# Refining a nanobody against a Spo0A C-terminal domain

The target was a Lachnospiraceae protein containing the C-terminal domain of the sporulation initiation factor Spo0A, and the binder was a 122-residue nanobody.

Target sequence: MTLEEVLMEVHYLKSYKGYPCLVSCVKRVVEDETRLCEIRKRVYLPVAEEQGIKLQNLEKNLRTVRDVFQMRGGIKMLEKHLGGKHEFFIYPRELIEALADCITNE

Starting nanobody: QVQLQESGGGLVQAGGSLRLSCAASGRTFSDLDIGWFRQAPGKEREFVAAVFFTGISIYNADSVKGRFTISRDNAKNTVSLQMNSLKPEDTAVYYCAALVESRSTGGPINYWGQGTQVTVSS

Co-folded model of the target and the binder:
């Protein structure tokens, strides 16, 4: 399942400001999952620089994506694909990890 | 801008029921995804239930599945959460939240109410 397909299921549109932010974050975790250990330094800061935005704004965009997943059935959809229980995502990092696992699951 | 007002919280014995209400104003109600979150003392805010703006798609956290029912009344501009078979672990501040689509900002904007206390005694 591609990241685009996952985001379409929760009606998270490509025109949203957070779309390129999320895509870039997920890609960096797919490249190296150890980046989750220091996600602000190894993922968020580089992505914010790439996108030309402040770290605070990146983190705000990611929190909005998490809220969209929670309110539009994204948790149950990810549980179905990953086979695990993800009742809710408290932190955006948890969502990013789940998405990275989802698109690398073969 | 969207304003959200919760009501219906209170003290109830375990096994009892409460009905929470969230009144939305300041925006066309039929354009809103509306849901409930809760936060117990010392814990992070967690998702409880949501209804998509169409009124068809309803999502519940597993911890409340079968006990809580979310419903939407477009005539009254309200979303309600019927809470049955309440347990002490349901004790929390319950927050109404809305996602509002905005083309000018390039994505949805999240709004929160002030919260209503639900206390379930054993």
């Amino acid at each position: 399942m591609t990241l685009e397909e996952v985001l379409m299921e929760v009606h998270y549109l490509k025109s949203y400001k957070g779309y390129p932010c999320l895509v870039s974050c997920v890609k960096r975790v797919v490249e190296d999952e150890t980046r989750l250990c220091e996600i602000r330094k190894r993922v968020y800061l580089p992505v914010a620089e790439e996108q030309g935005i402040k770290l605070q704004n990146l983190e705000k965009n990611l929190r909005t994506v998490r809220d969209v997943f929670q309110m539009r059935g994204g948790i149950k959809m990810l549980e179905k694909h990953l086979g695990g229980k993800h009742e809710f995502f408290i932190y955006p990092r948890e969502l990013i990890e789940a998405l990275a696992d989802c698109i690398t699951n073969e | 801008q969207v304003q959200l007002q919760e009501s219906g919280g209170g003290l109830v014995q375990a096994g009892g029921s409460l009905r929470l209400s969230c009144a939305a104003s300041g925006r066309t109600f039929s354009d809103l995804d509306i849901g409930w979150f809760r936060q117990a003392p010392g814990k992070e805010r967690e998702f409880v239930a949501a209804v998509f703006f169409t009124g068809i798609s309803i999502y519940n956290a597993d911890s409340v599945k079968g006990r809580f029912t979310i419903s939407r009344d477009n005539a009254k501009n309200t979303v309600s959460l019927q809470m049955n078979s309440l347990k002490p672990e349901d004790t929390a501040v319950y927050y109404c939240a809305a996602l509002v689509e905005s083309r000018s900002t390039g994505g949805p904007i999240n709004y929160w109410g002030q919260g209503t206390q639900v206390t379930v005694s054993s």

All structures and binding verdicts here were computed, and none was checked by experiment. Residues are numbered sequentially along each chain, without an antibody numbering scheme.

The starting nanobody sat against a helical stretch of the target, from Asp67 to Arg72. Its Phe37, Phe47, Ala50 and Leu99 gathered around target Met71, while its Asp33 and Glu101 formed salt bridges with target Arg72. CDR3 reached target Tyr16 and Lys17, and the framework met the target loop bearing Glu87, Phe88 and Ile90.

Each candidate was made from the incumbent, the best design up to that point, and compared with it.

## Candidate 1: D33W

Binder Asp33, in CDR1, formed a salt bridge with target Arg72. Following D33W, predicted binding was reduced, and the starting design stayed. No reliable pose emerged, but a bulky, neutral indole probably made a poor substitute for a carboxylate beside arginine.

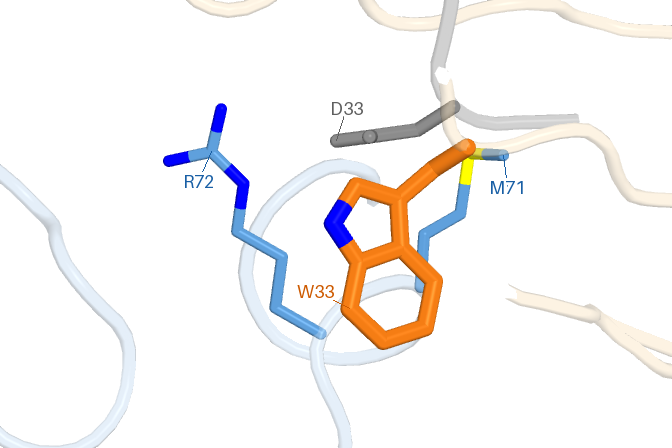
D33W near target Met71 and Arg72, with the old side chain gray, the new one orange and target residues blue. Each close-up shows one of several predicted models, with close polar atoms joined by dashes; a bond that most other predictions lack is treated as absent in the text.

## Candidate 2: E101Q, P108L and N110K

In CDR3, Glu101 bonded to target Tyr16 and Arg72, Pro108 lay against target Tyr16, and Asn110 hydrogen-bonded to target Asp67. For E101Q, P108L and N110K together, the computed verdict was strongly unfavorable. The complex could not be modelled with confidence. Neutralizing an acidic partner of Arg72 may have contributed, but the three effects could not be separated.

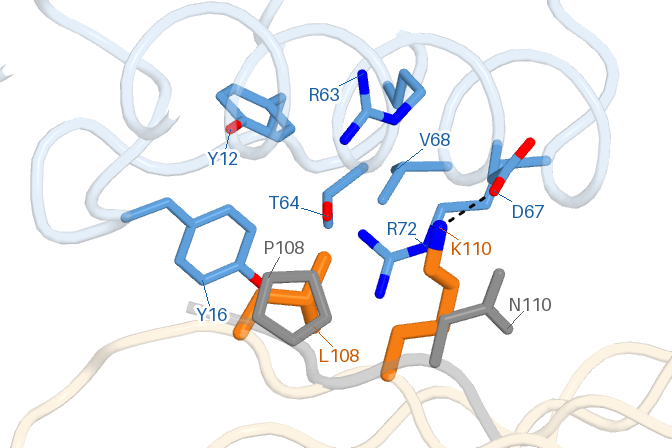
P108L and N110K, with target residues including Tyr16, Asp67 and Val68.

## Candidate 3: A50Q

Ala50, in CDR2, rested against target Met71. For this binder, A50Q was predicted to hinder binding. Its placement on the target became uncertain, perhaps because a long polar side chain did not fit where a methyl group had met methionine.

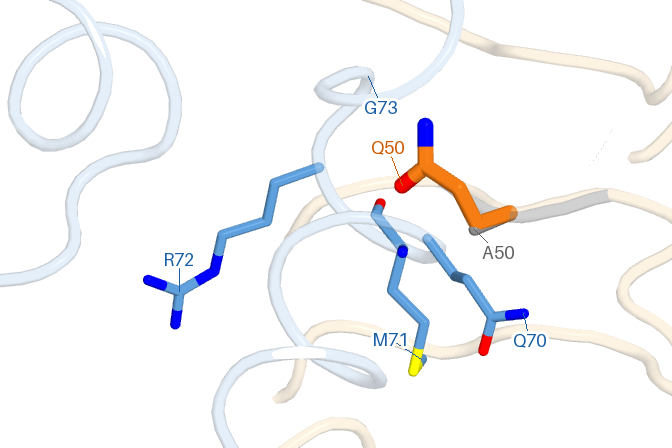
A50Q overlaid on the earlier pose, with target Gln70, Met71, Arg72 and Gly73.

## Candidate 4: G106D

Gly106, in CDR3, shared a backbone hydrogen bond with target Lys17. G106D was favorable for predicted binding and became the incumbent.

The aspartate formed a salt bridge with Lys17, the likeliest source of the gain. Elsewhere, binder Phe37 and Arg45 reached target Phe88 and binder Leu99 reached target Arg72, while contacts with target Gln70 and Glu87 were lost.

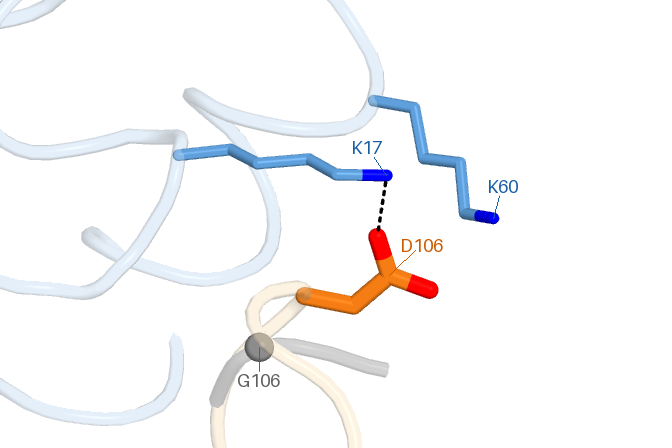
G106D with target Lys17 and Lys60.

## Candidate 5: L99D

Leu99, in CDR3, nestled against target Val68, Met71 and Arg72. In this binder, L99D sharply reduced predicted binding, and no dependable pose remained. Although Arg72 offered a positive charge, burying a carboxylate beside valine and methionine would be expected to cost both hydration and hydrophobic packing.

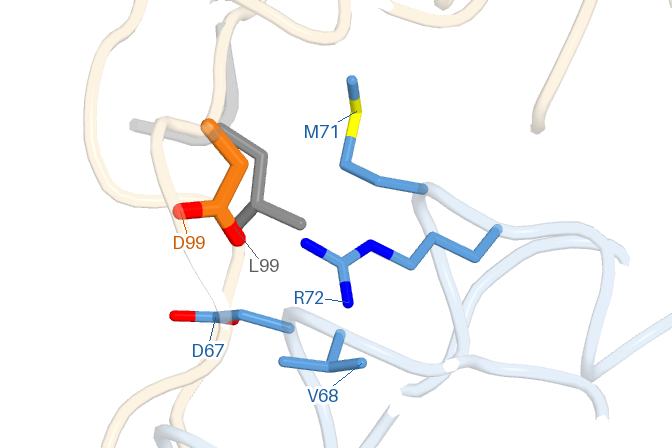
L99D overlaid on the earlier pose, with target Asp67, Val68, Met71 and Arg72.

## Candidate 6: G55L, E101Q and G107N

Gly55, in CDR2, had no consistent target contact. In CDR3, Glu101 still engaged target Tyr16 and Arg72, and Gly107 grazed target Tyr16 and Thr64. Following G55L, E101Q and G107N, the nanobody was predicted to bind far more weakly, with no trustworthy pose. E101Q had now appeared in two poor combinations, which cast suspicion on it, although replacing two glycines could also have strained the loops.

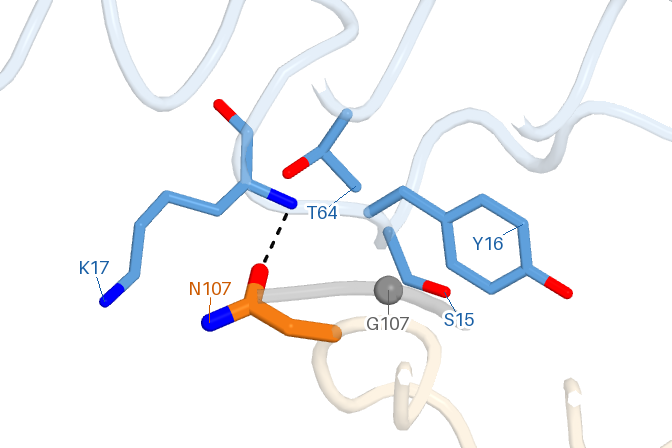
G107N with target Ser15, Tyr16, Lys17 and Thr64.

## Candidate 7: Y59W

Binder Tyr59, in CDR2, lay against target Arg72 and Gly73. Following Y59W, modelled binding was essentially unaltered, so the incumbent stayed. Tryptophan touched the same two residues, suggesting that the larger ring fitted but found nothing more to grip.

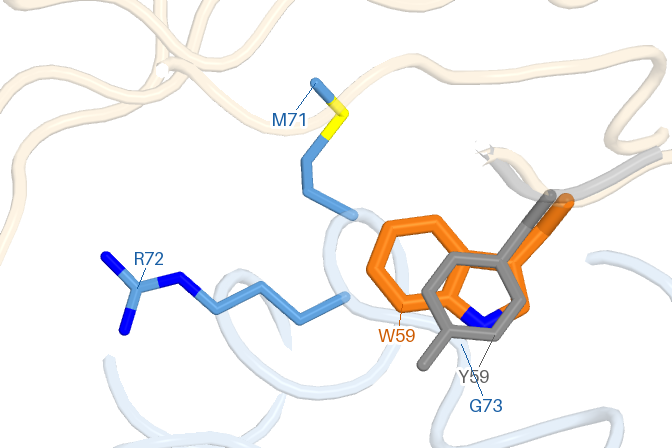
Y59W with target Met71, Arg72 and Gly73.

## Candidate 8: P108I

Pro108, in CDR3, now touched target Tyr16 and Val68. The computed verdict on P108I was neutral, and proline was retained.

Isoleucine kept both contacts and added target Thr64. However, the pose shifted, and binder Phe37 and Arg45 left target Phe88 while binder Leu99 left target Arg72. The local gain may have been offset by these losses.

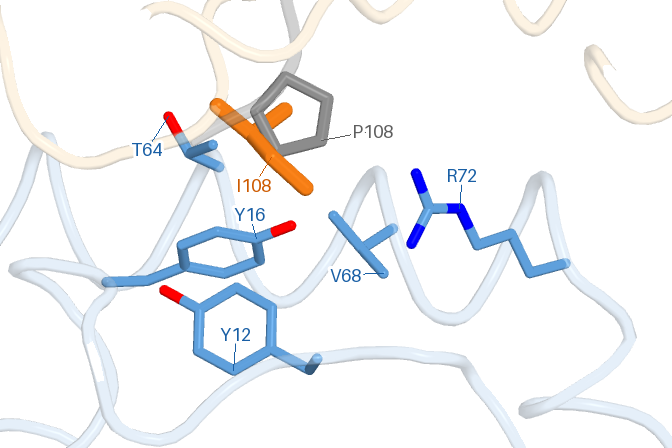
P108I with target residues including Tyr16, Thr64 and Val68.

## Candidate 9: G107E

Gly107, in CDR3, made only glancing contact with target Tyr16 and Thr64. For this binder, G107E was expected to hinder binding. The nanobody adopted a different pose, in which the glutamate had no stable partner. The site may have lacked room for a side chain, or needed a backbone shape that glycine adopts most easily.

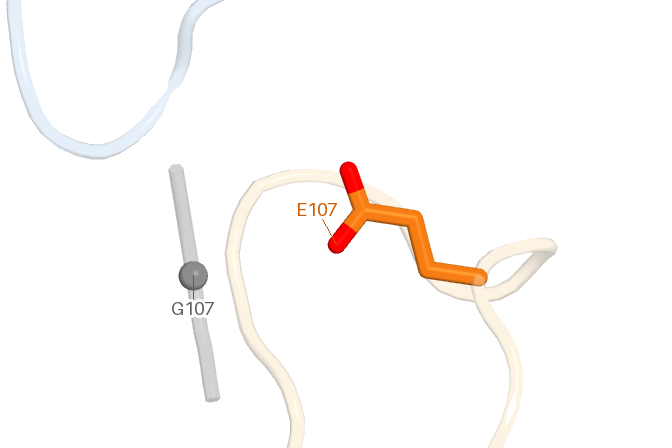
G107E, with no target residue near enough to be drawn.

## Candidate 10: G107V

The same binder glycine, lightly touching target Tyr16 and Thr64, was changed to valine. G107V was unfavorable for predicted binding and gave no convincing pose. Since an uncharged residue also fared poorly, crowding or backbone strain seemed a better explanation than charge alone.

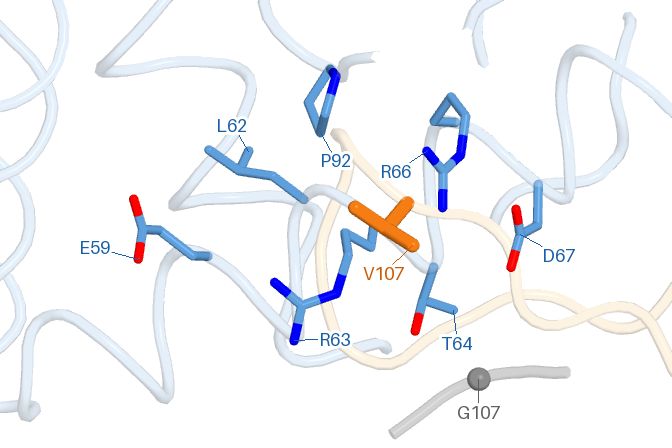
G107V overlaid on the earlier pose, with target residues including Arg63, Thr64 and Asp67.

## Candidate 11: E101D

Binder Glu101 hydrogen-bonded to target Tyr16 and formed a salt bridge with target Arg72. In this binder, E101D boosted predicted binding, and it was carried forward alongside G106D.

Aspartate kept the negative charge on a side chain one carbon shorter, yet it made no consistent target contact in this model. The contacts did not explain the improvement.

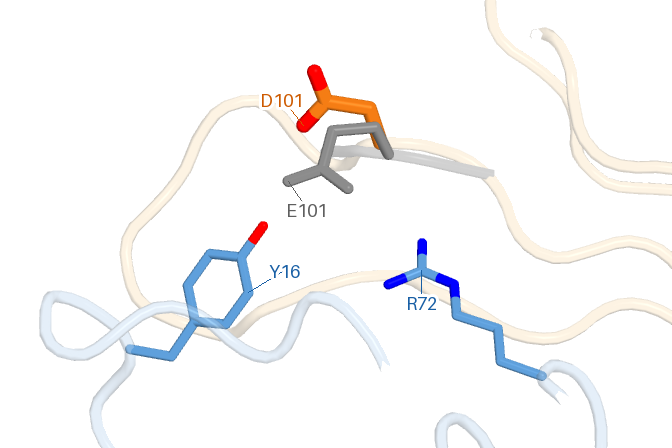
E101D with target Tyr16 and Arg72.

## Candidate 12: P108V

Binder Pro108 still sat against target Tyr16 and Val68. Following P108V, the nanobody was predicted to bind more weakly.

Valine, like isoleucine, added target Thr64. Binder Phe47, Ala50 and Asp101 gained contacts, but backbone hydrogen bonds to target Lys17 and Glu87 disappeared, as did the packing of binder Leu99 on target Arg72. With both replacements, extra local contact seemed to come at a price elsewhere.

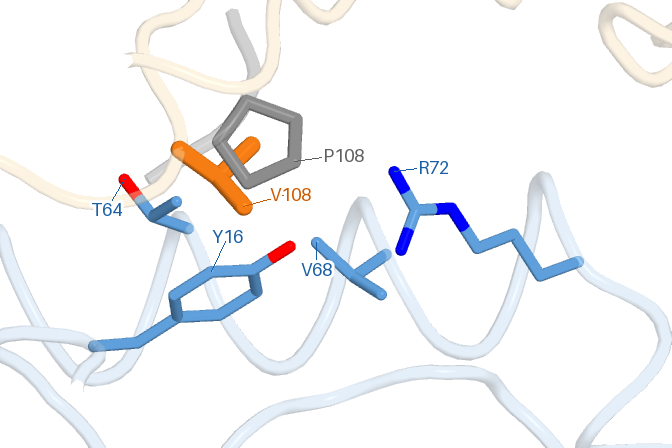
P108V with target Tyr16, Thr64, Val68 and Arg72.

## Candidate 13: G107D

Binder Gly107 continued to brush target Tyr16 and Thr64. Following G107D, computed binding was greatly reduced. The pose changed, and the aspartate found no lasting partner. The substitution that had suited neighboring position 106 thus did not transfer, consistent with position 107 needing glycine's small size or flexibility.

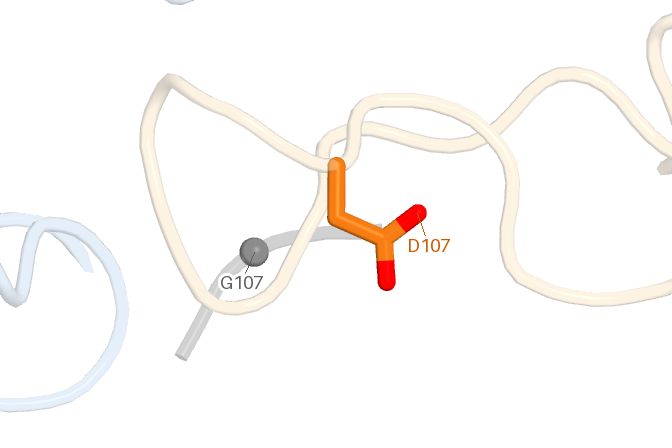
G107D, with no target residue near enough to be drawn.

## Candidate 14: I34L, F52L and I58Y

Ile34, in CDR1, grazed target Met71. In CDR2, Phe52 leaned on target Arg72, and Ile58 only skimmed target Arg72 and Gly73. For I34L, F52L and I58Y together, the predicted verdict was favorable, and all three entered the incumbent.

Both leucines kept their predecessors' contacts, while Tyr58 settled against Arg72 and Gly73. Binder Glu44 reached target Tyr91, and binder Glu46 was no longer close to the like-charged target Glu87, though a backbone bond to Glu87 was lost. An aromatic ring suits the flat face of arginine, but no substitution could be credited individually.

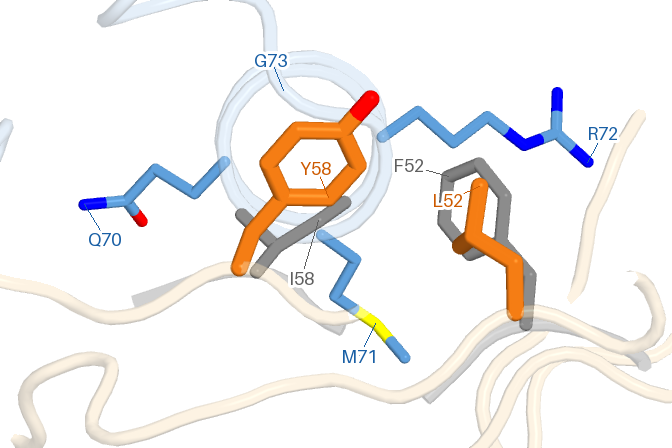
I58Y and F52L with target Gln70, Met71, Arg72 and Gly73.

## Candidate 15: R103S

Arg103, in CDR3, lay against target Leu13. For this binder, R103S hindered predicted binding. Serine made no regular target contact, and binder Asp101 lost a hydrogen bond to target Tyr16 that it had by then acquired. New contacts from binder Leu99 and Ser102 apparently did not compensate. Arginine's long aliphatic stem may have supplied useful packing.

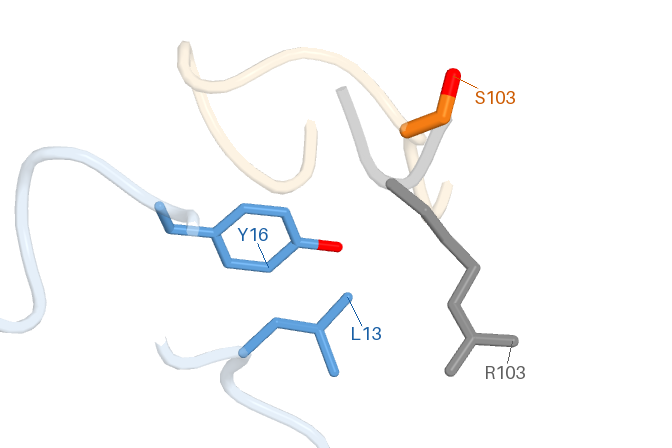
R103S with target Leu13 and Tyr16.

## Candidate 16: R103W

Binder Arg103, with its contact to target Leu13, was next exchanged for tryptophan. R103W was unfavorable for modelled binding. The ring did not engage the target, and the bond from binder Asp101 to target Tyr16 again vanished, although new contacts formed with target Asp67 and Lys76. Bulk alone apparently could not replace arginine's flexible reach or charge.

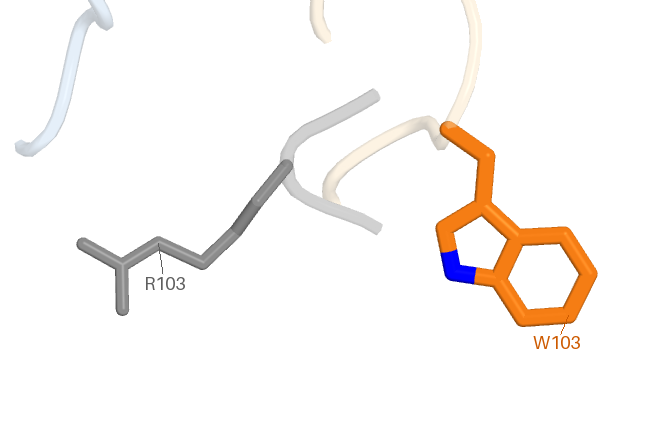
R103W, with no target residue near enough to be drawn.

## Candidate 17: G35N, Y58F and S104N

Gly35, in CDR1, lightly touched target Met71, Tyr58 in CDR2 covered target Arg72 and Gly73, and Ser104 in CDR3 grazed target Tyr16. In this binder, G35N, S104N and Y58F together greatly reduced predicted binding.

The nanobody took a different pose, with Asn35 just reaching target Ile90 and neither Phe58 nor Asn104 holding a contact. Crowding near Met71 was one possible cause, so the result did not prove that the tyrosine hydroxyl mattered.

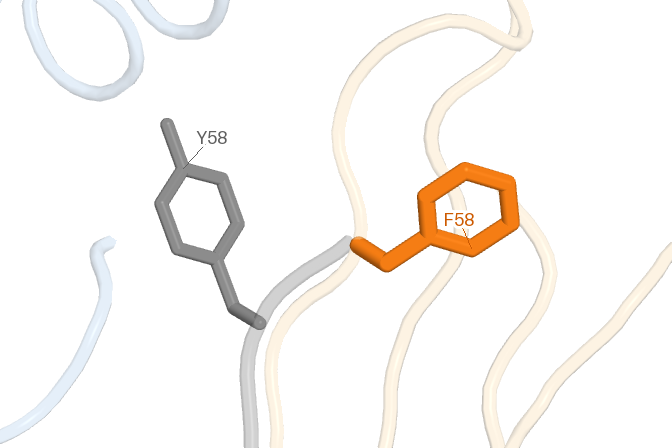
Y58F, with no target residue near enough to be drawn.

## Candidate 18: N110I

Asn110, in CDR3, by now made only marginal contact with target Asp67 and Met71. Following N110I, the nanobody was predicted to bind more strongly, and this candidate became the incumbent.

Isoleucine packed against Asp67. Binder Phe47 gained target Phe88, binder Leu99 regained target Arg72, and binder Ser102 replaced Asp101 as the hydrogen-bond partner of target Tyr16. With asparagine's original hydrogen bond already gone, a nonpolar side chain probably filled this edge better.

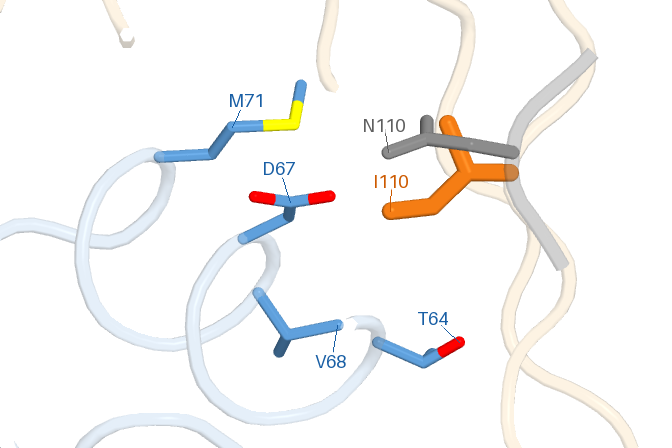
N110I with target Thr64, Asp67, Val68 and Met71.

## Candidate 19: L52F, Y58I and D101E

Binder Leu52 touched target Arg72, binder Tyr58 covered target Arg72 and Gly73, and binder Asp101 now formed a salt bridge with that arginine. Following L52F, Y58I and D101E, all returns to starting residues, predicted binding was greatly reduced.

Phe52 kept its contact and Glu101 bonded to target Tyr16 and Arg72, but Ile58 lost touch, with binder Tyr59 taking over its partners. The framework lost packing on target Phe88, and binder Asp62 gave up a salt bridge with target Lys85 while nearing the like-charged target Glu79. This supported the three incumbent residues as a set.

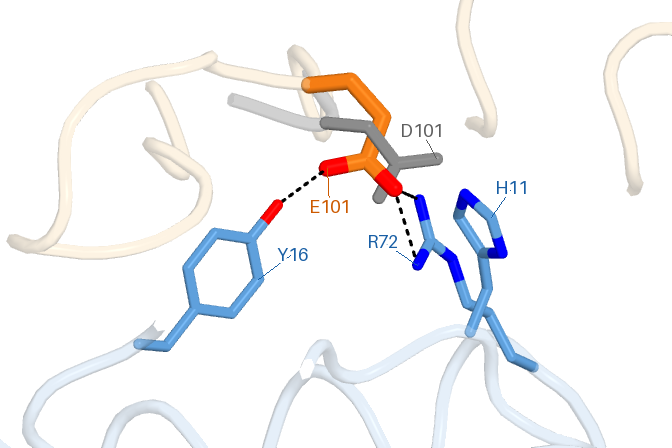
D101E with target His11, Tyr16 and Arg72.

## The final design

Candidate 18 was the best overall, carrying I34L, F52L, I58Y, E101D, G106D and N110I. Its predicted binding was far better than that of the starting design, and its interface was modelled with confidence.

Final nanobody: QVQLQESGGGLVQAGGSLRLSCAASGRTFSDLDLGWFRQAPGKEREFVAAVLFTGISYYNADSVKGRFTISRDNAKNTVSLQMNSLKPEDTAVYYCAALVDSRSTDGPIIYWGQGTQVTVSS

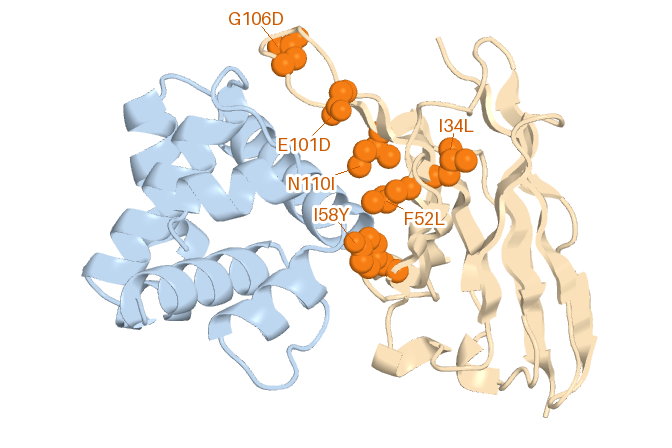
The whole final complex, with the target pale blue, the binder pale orange and side chains that differ from the start as orange spheres.

## What the predictions favored

At the center, target Val68 and Met71 favored nonpolar partners. Binder Leu99 covered both, while Phe37, Phe47 and the small Ala50 surrounded the methionine. Target Arg72 was best served by acidic residues at binder positions 33 and 101, with aspartate preferred to glutamate at 101, and by packing from binder Leu52 and Tyr58.

Toward the edges, the predictions favored binder Asp106 opposite target Lys17 and binder Ile110 against target Asp67. The final framework also packed on target Phe88, Ile90 and Tyr91, and paired its Asp62 with target Lys85.

The predictions argued against a charge at binder position 99, a long polar residue at 50, tryptophan at 33, and replacing Gly107 or Arg103. Nothing tried improved on binder Pro108, and a larger ring at 59 added nothing.